# Nanobody variants against a gamma-glutamylcyclotransferase family protein

A helical tyrosine stands out in this site on a gamma-glutamylcyclotransferase family protein from Eubacteriales: every complementarity-determining region (CDR) of the starting nanobody rests against it. All structures and binding outcomes here are computed rather than measured.

Target sequence: MSMVFVYGTLMKGYENHRYYLAQAEYLGKGEIEGYALYAVSSFPGIVPEKGEKVKGELYRVDSDTLVELDILEGEGSLYLRKMVKVTMDQKTVEAWVYIWNGETRGKKKINYDDQPWKG

Starting nanobody (VHH): ELQLVESGGGLVQAGGSLTVSCAASGSTYGLVLMGWSRQAPGKERELVAEITFNGLAEYADTVKGRFTISRDNAKNTLYLQMNSLKPEDTAMYYCAAMRKSAALSEPIYYWGQGTQVTVSG

Residues are numbered sequentially along each chain, not by an antibody scheme. Each design makes one swap in the parent sequence, meaning the best-ranked nanobody up to that point.

## CDR2 and the surface around target Y19 and Y20

The swap T52→Q replaces a CDR2 threonine that lies against target R18 and Y19, the shared tyrosine. Against the target, the variant is predicted to perform far worse than the parent sequence. No reliable bound arrangement emerges, so the contacts of Q52 are unknown. A short, branched side chain may fit a space here that the longer glutamine cannot.

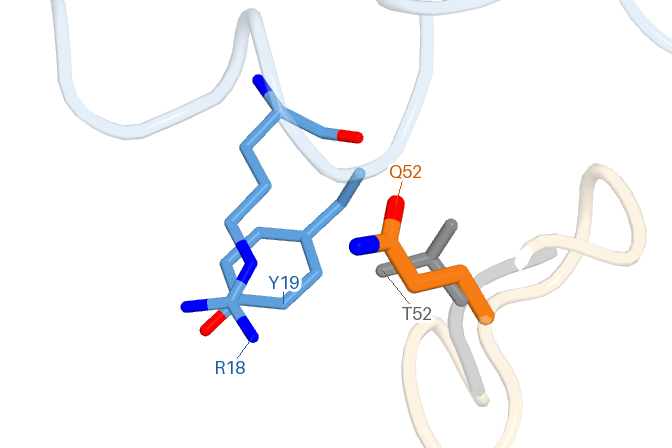
The T52→Q swap beside target R18 and Y19, with the old side chain in gray, the new one in orange and target residues in blue. Each close-up shows one of several predicted models, with close polar atoms joined by dashes; the text follows the consensus of the predictions, so the two can differ.

N54→L alters a CDR2 asparagine that touches target Y20 and hydrogen-bonds to its backbone, while its own backbone bonds to target Q23. Checked in silico, the swap looks like a large downgrade, and the nanobody can no longer be placed with confidence. Leucine is close to asparagine in size but has no amide, which suggests that polarity or local backbone shape matters here.

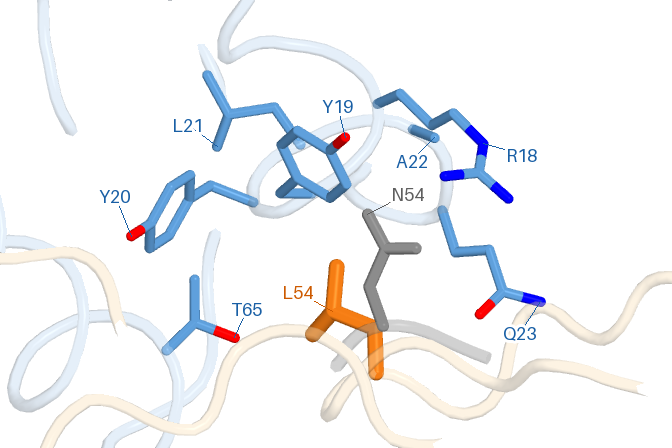
The N54→L swap with target R18 through Q23 and T65.

N54→W puts tryptophan in place of the same asparagine, beside target Y20 and Q23. Predicted binding is greatly diminished. The complex is again too uncertain to interpret. Since both a medium and a large hydrophobic residue fare badly, the position probably suits a small polar one, and N54 stays.

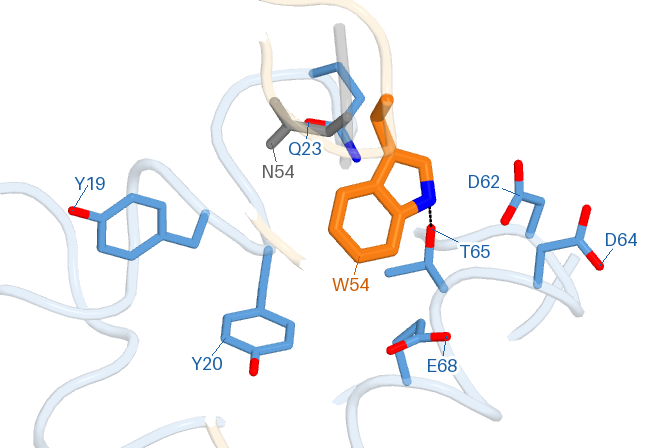
The N54→W swap with target residues including Y19, Y20, Q23 and T65.

## CDR3 between target E15 and L72

The design K100→M replaces a CDR3 lysine that forms a salt bridge with target E15, hydrogen-bonds to target N16 and lies along target Y19. The change hurts predicted binding. M100 keeps the contact with Y19 but makes neither polar interaction. Methionine resembles the hydrocarbon stem of lysine, so the missing charged tip is the likely cost.

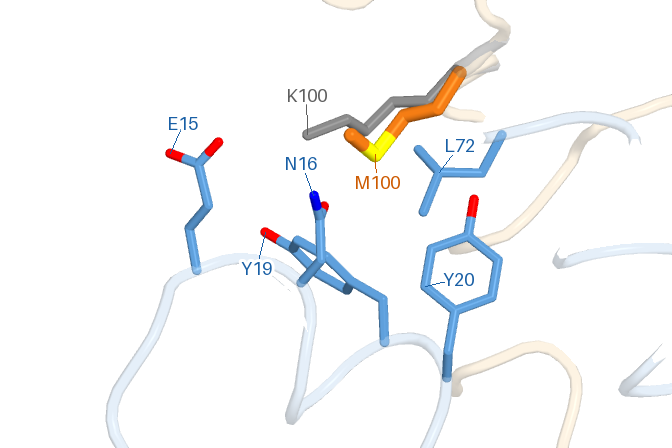
The K100→M swap with target E15, N16, Y19, Y20 and L72.

S101→D changes the neighboring serine, which only grazes target I71 and L72. Of the two sequences, the parent is the better predicted binder. The variant yields no dependable model of the complex. One possibility is that a carboxylate is poorly accommodated beside these nonpolar residues, on a helix that also carries the acidic target residues E68 and E73.

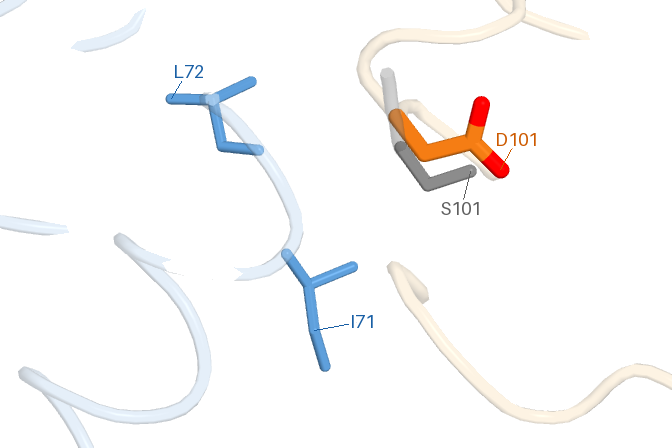
The S101→D swap beside target I71 and L72.

K100→P returns to the lysine that engages target E15, N16 and Y19. This variant is expected to perform far worse against the target than the parent sequence. Its position on the target is unresolved. Proline removes the charge and also restricts the backbone, so a distorted CDR3 could explain why it costs more than methionine.

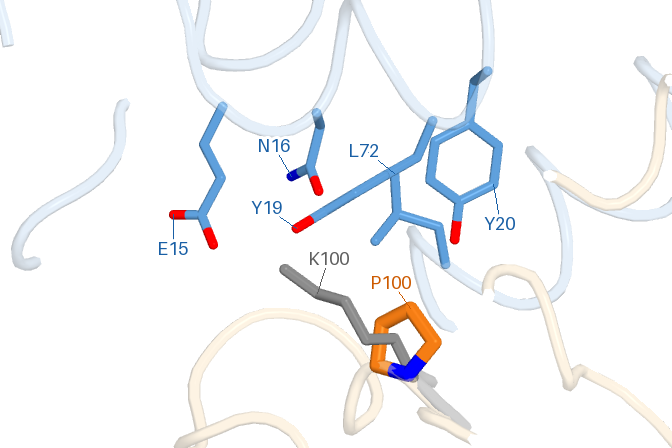
The K100→P swap with target E15, N16, Y19, Y20 and L72.

K100→S puts a short polar side chain in place of that lysine and its reach toward target E15, N16 and Y19. In silico, it looks like a downgrade. S100 merely brushes target L72, and nanobody A102 loses its backbone hydrogen bond to target I71. Together, the swaps at this position suggest a need for both length and positive charge, and K100 is retained.

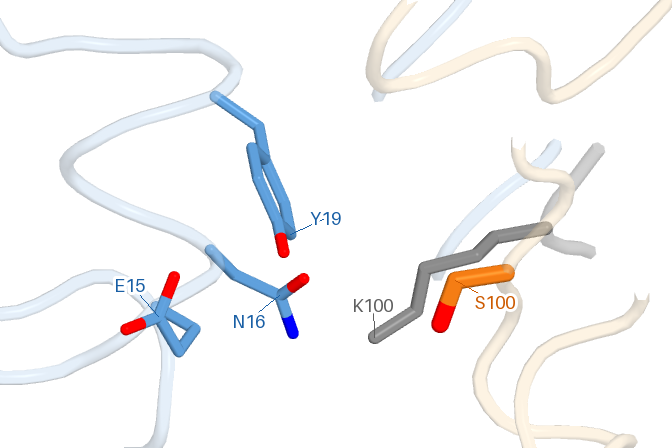
The K100→S swap with target E15, N16 and Y19.

## The CDRs along target Y20 and the D64–E73 stretch

F53→R replaces a CDR2 phenylalanine whose ring rests on target D64, T65 and E68. Modelled binding is diminished by the swap. R53 touches E68 and forms a salt bridge with it, but no longer contacts D64 or T65. Although this patch is acidic, an exposed charge pair apparently does not repay the loss of the ring's broad contact.

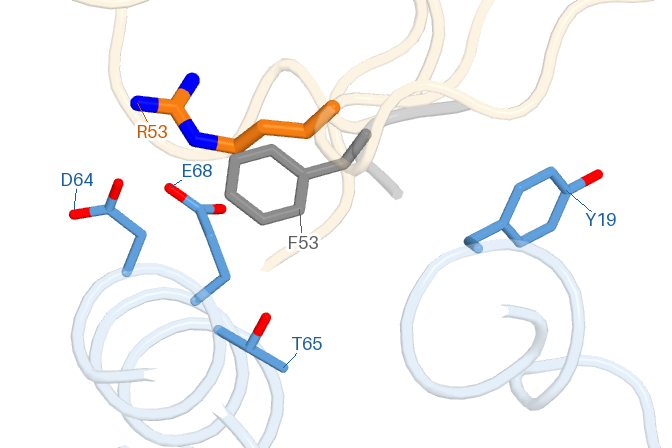
The F53→R swap with target Y19, D64, T65 and E68.

In CDR1, V32→N exchanges a valine that sits against target Y19 and Y20. The change is predicted to hurt binding. N32 keeps both contacts and adds a hydrogen bond to Y20, but CDR3 loosens: nanobody K100 loses its hold on target N16 and Y19, and nanobody A102 its backbone bond to target I71. A polar amide may sit awkwardly against the rings and shift the interface, so that a local gain comes with losses elsewhere.

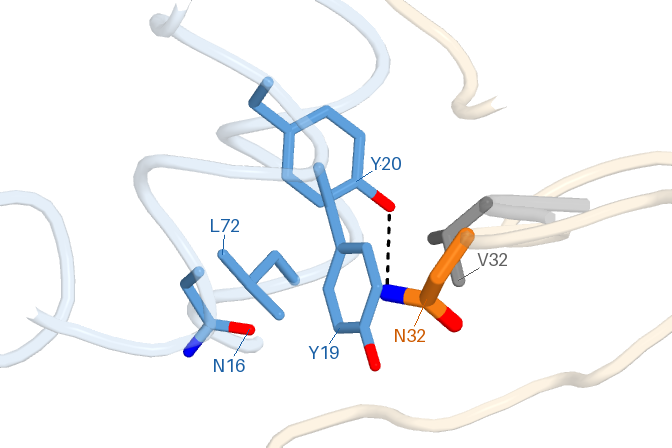
The V32→N swap with target N16, Y19, Y20 and L72.

A102→R lengthens a CDR3 alanine that engages target I71 and L72 through backbone-to-backbone hydrogen bonds. Between the parent sequence and this variant, the better computed binder is the variant. R102 keeps the backbone bond to L72, though not the one to I71. Its side chain forms a salt bridge with target E73, hydrogen-bonds to target T9 and lies against target F43, E73 and Y79. Arginine probably suits this region because its long stem and flat, charged tip can meet aromatic and acidic partners beyond the reach of alanine. A102→R is carried forward.

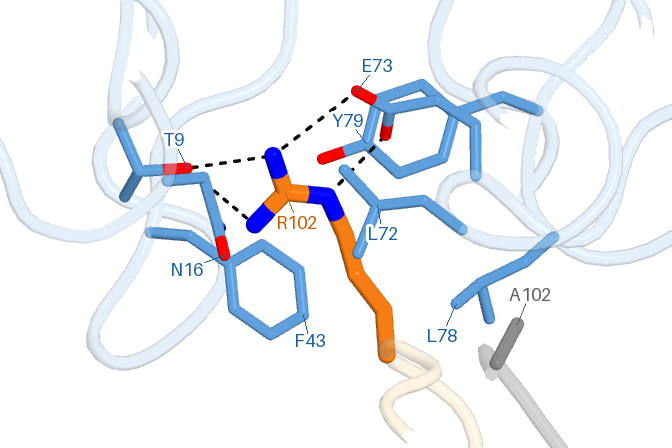
The A102→R swap with target residues including T9, F43, L72, E73 and Y79.

With R102 in place, F53→T shrinks the CDR2 residue that covers target D64, T65 and E68. The variant is predicted to perform worse than the parent sequence. T53 touches target Y20 and gives up the ring's contacts along the helix. Neither a long cation nor a small polar residue matches phenylalanine, which points to the value of a wide, flat side chain.

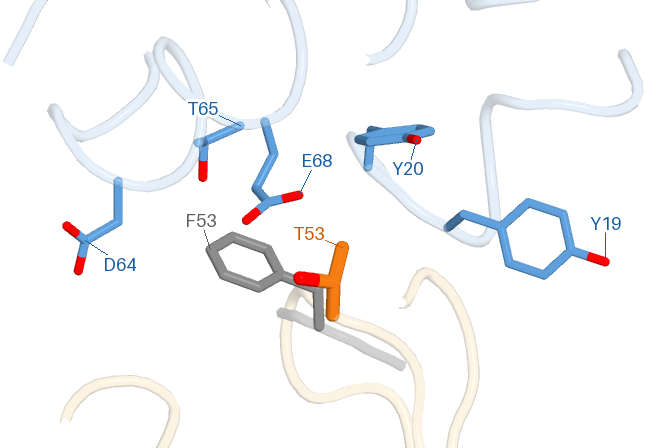
The F53→T swap with target Y19, Y20, D64, T65 and E68.

## The edge at target R18

L33→T changes a CDR1 leucine that, in the current parent sequence, makes only glancing contact with target R18 and Y19. Checked computationally, it looks like a wash. T33 settles against Y19, while nanobody T52 loses contact with target R18 and nanobody F53 with target D64. These shifts may offset one another, and the swap is not kept.

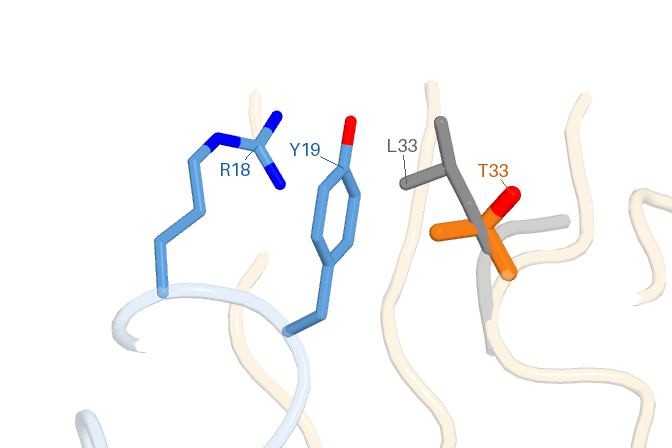
The L33→T swap beside target R18 and Y19.

E58→Y replaces a CDR2 glutamate that forms a salt bridge with target R18. Predicted binding is essentially unaffected. Y58 only skims R18, and nanobody L56 takes over from N54 in packing against target Q23. The contacts of nanobody T52 with target R18 and nanobody F53 with target D64 also lapse. The salt bridge may be dispensable because nanobody E50 pairs with the same arginine. The parent sequence keeps E58.

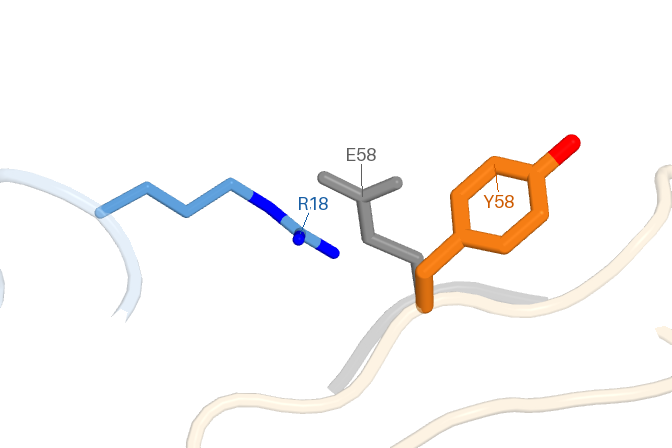
The E58→Y swap beside target R18.

## CDR1 between target I71 and Y20

Y29→R exchanges a CDR1 tyrosine that leans on target I71. The change helps predicted binding. R29 itself only brushes target V67 and I71. Elsewhere, nanobody S101 gains a hydrogen bond to the backbone of I71 and nanobody L56 meets target Q23, while nanobody T52 and F53 lose contact with target R18 and D64, respectively. The arginine's own contacts do not explain the gain, although a positive charge near an acidic helix or a small repositioning of the nanobody could contribute. Y29→R joins A102→R in the parent sequence.

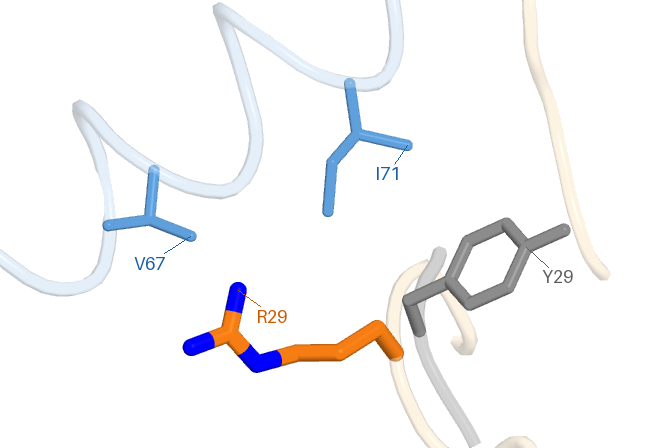
The Y29→R swap beside target V67 and I71.

G30→R adds a side chain to the adjacent glycine, which lightly touches target E68 and I71. Of the two, the parent sequence is by far the better predicted binder. R30 presses against I71, and nanobody S101 loses its hydrogen bond to that residue's backbone. Glycine may allow a close approach or a loop shape that arginine cannot, whatever the appeal of its charge. G30 stays.

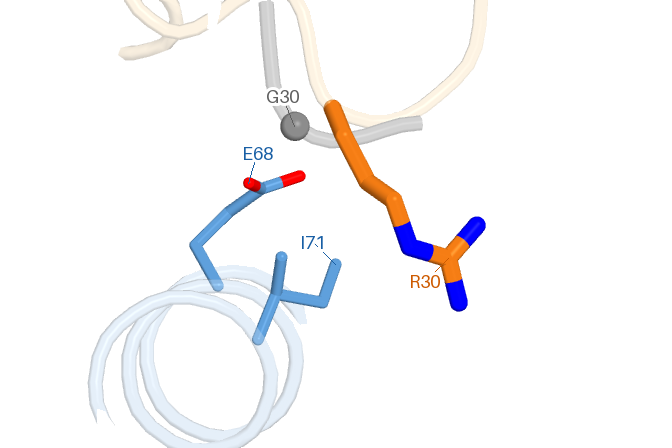
The G30→R swap beside target E68 and I71.

V32→P places proline at the CDR1 valine that contacts target Y19 and Y20. Against the target, this variant is predicted to perform better than the parent sequence. P32 rests on Y20 alone, so added contacts do not account for the result. Unlike asparagine, proline keeps the position nonpolar, and it may also hold CDR1 in a suitable shape. The swap is kept.

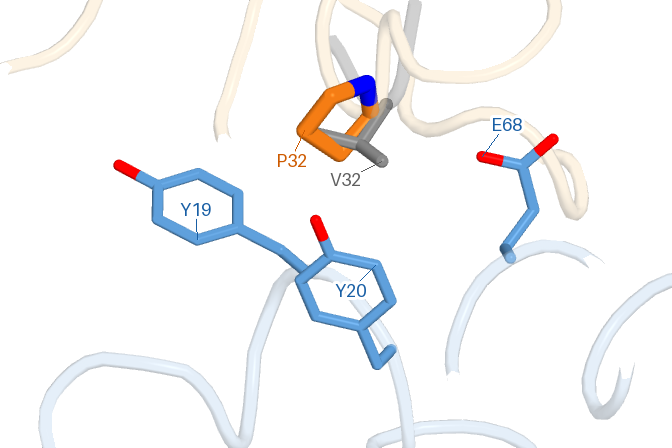
The V32→P swap with target Y19, Y20 and E68.

## The interface as a whole

The best-ranked design is Y29→R/V32→P/A102→R. Its predicted binding is far better than that of the starting nanobody, and its interface is modelled with confidence.

Final sequence: ELQLVESGGGLVQAGGSLTVSCAASGSTRGLPLMGWSRQAPGKERELVAEITFNGLAEYADTVKGRFTISRDNAKNTLYLQMNSLKPEDTAMYYCAAMRKSRALSEPIYYWGQGTQVTVSG

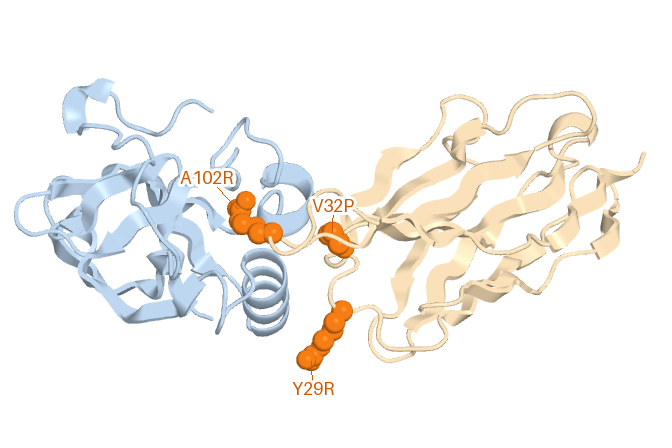
The whole final complex, with the target in pale blue, the nanobody in pale orange and the side chains of Y29→R/V32→P/A102→R as orange spheres.

In CDR3, the predictions favor long, positively charged side chains that both pack and pair with an acid. Nanobody K100 lies on target Y19 and reaches target E15, while nanobody R102 meets target T9, F43, E73 and Y79. Between them, serine at 101 bonds to the backbone of target I71 and is preferred to aspartate.

In CDR2, they favor a compact threonine at 52, an aromatic ring at 53 against target Y20, T65 and E68, and a small polar asparagine at 54, although the final model shows N54 bonding only through its backbone to target Q23. Nanobody E50 and E58 pair with target R18, but position 58 tolerates tyrosine. In CDR1, the preferred residues are arginine at 29 beside target V67, glycine at 30 with its backbone bonded to target E68, and a compact nonpolar residue at 32 against target Y20, with proline the best of those tried. Position 33 accepts leucine or threonine.

The predictions disfavor added bulk at nanobody positions 30 and 52, hydrophobic replacements at 54, a polar amide at 32, an acid at 101, and loss of the ring at 53 or the lysine at 100. Placement matters as much as residue type: arginine improves computed binding at 29 and 102 but weakens it at 30 and 53, and proline is favored at 32 but strongly disfavored at 100.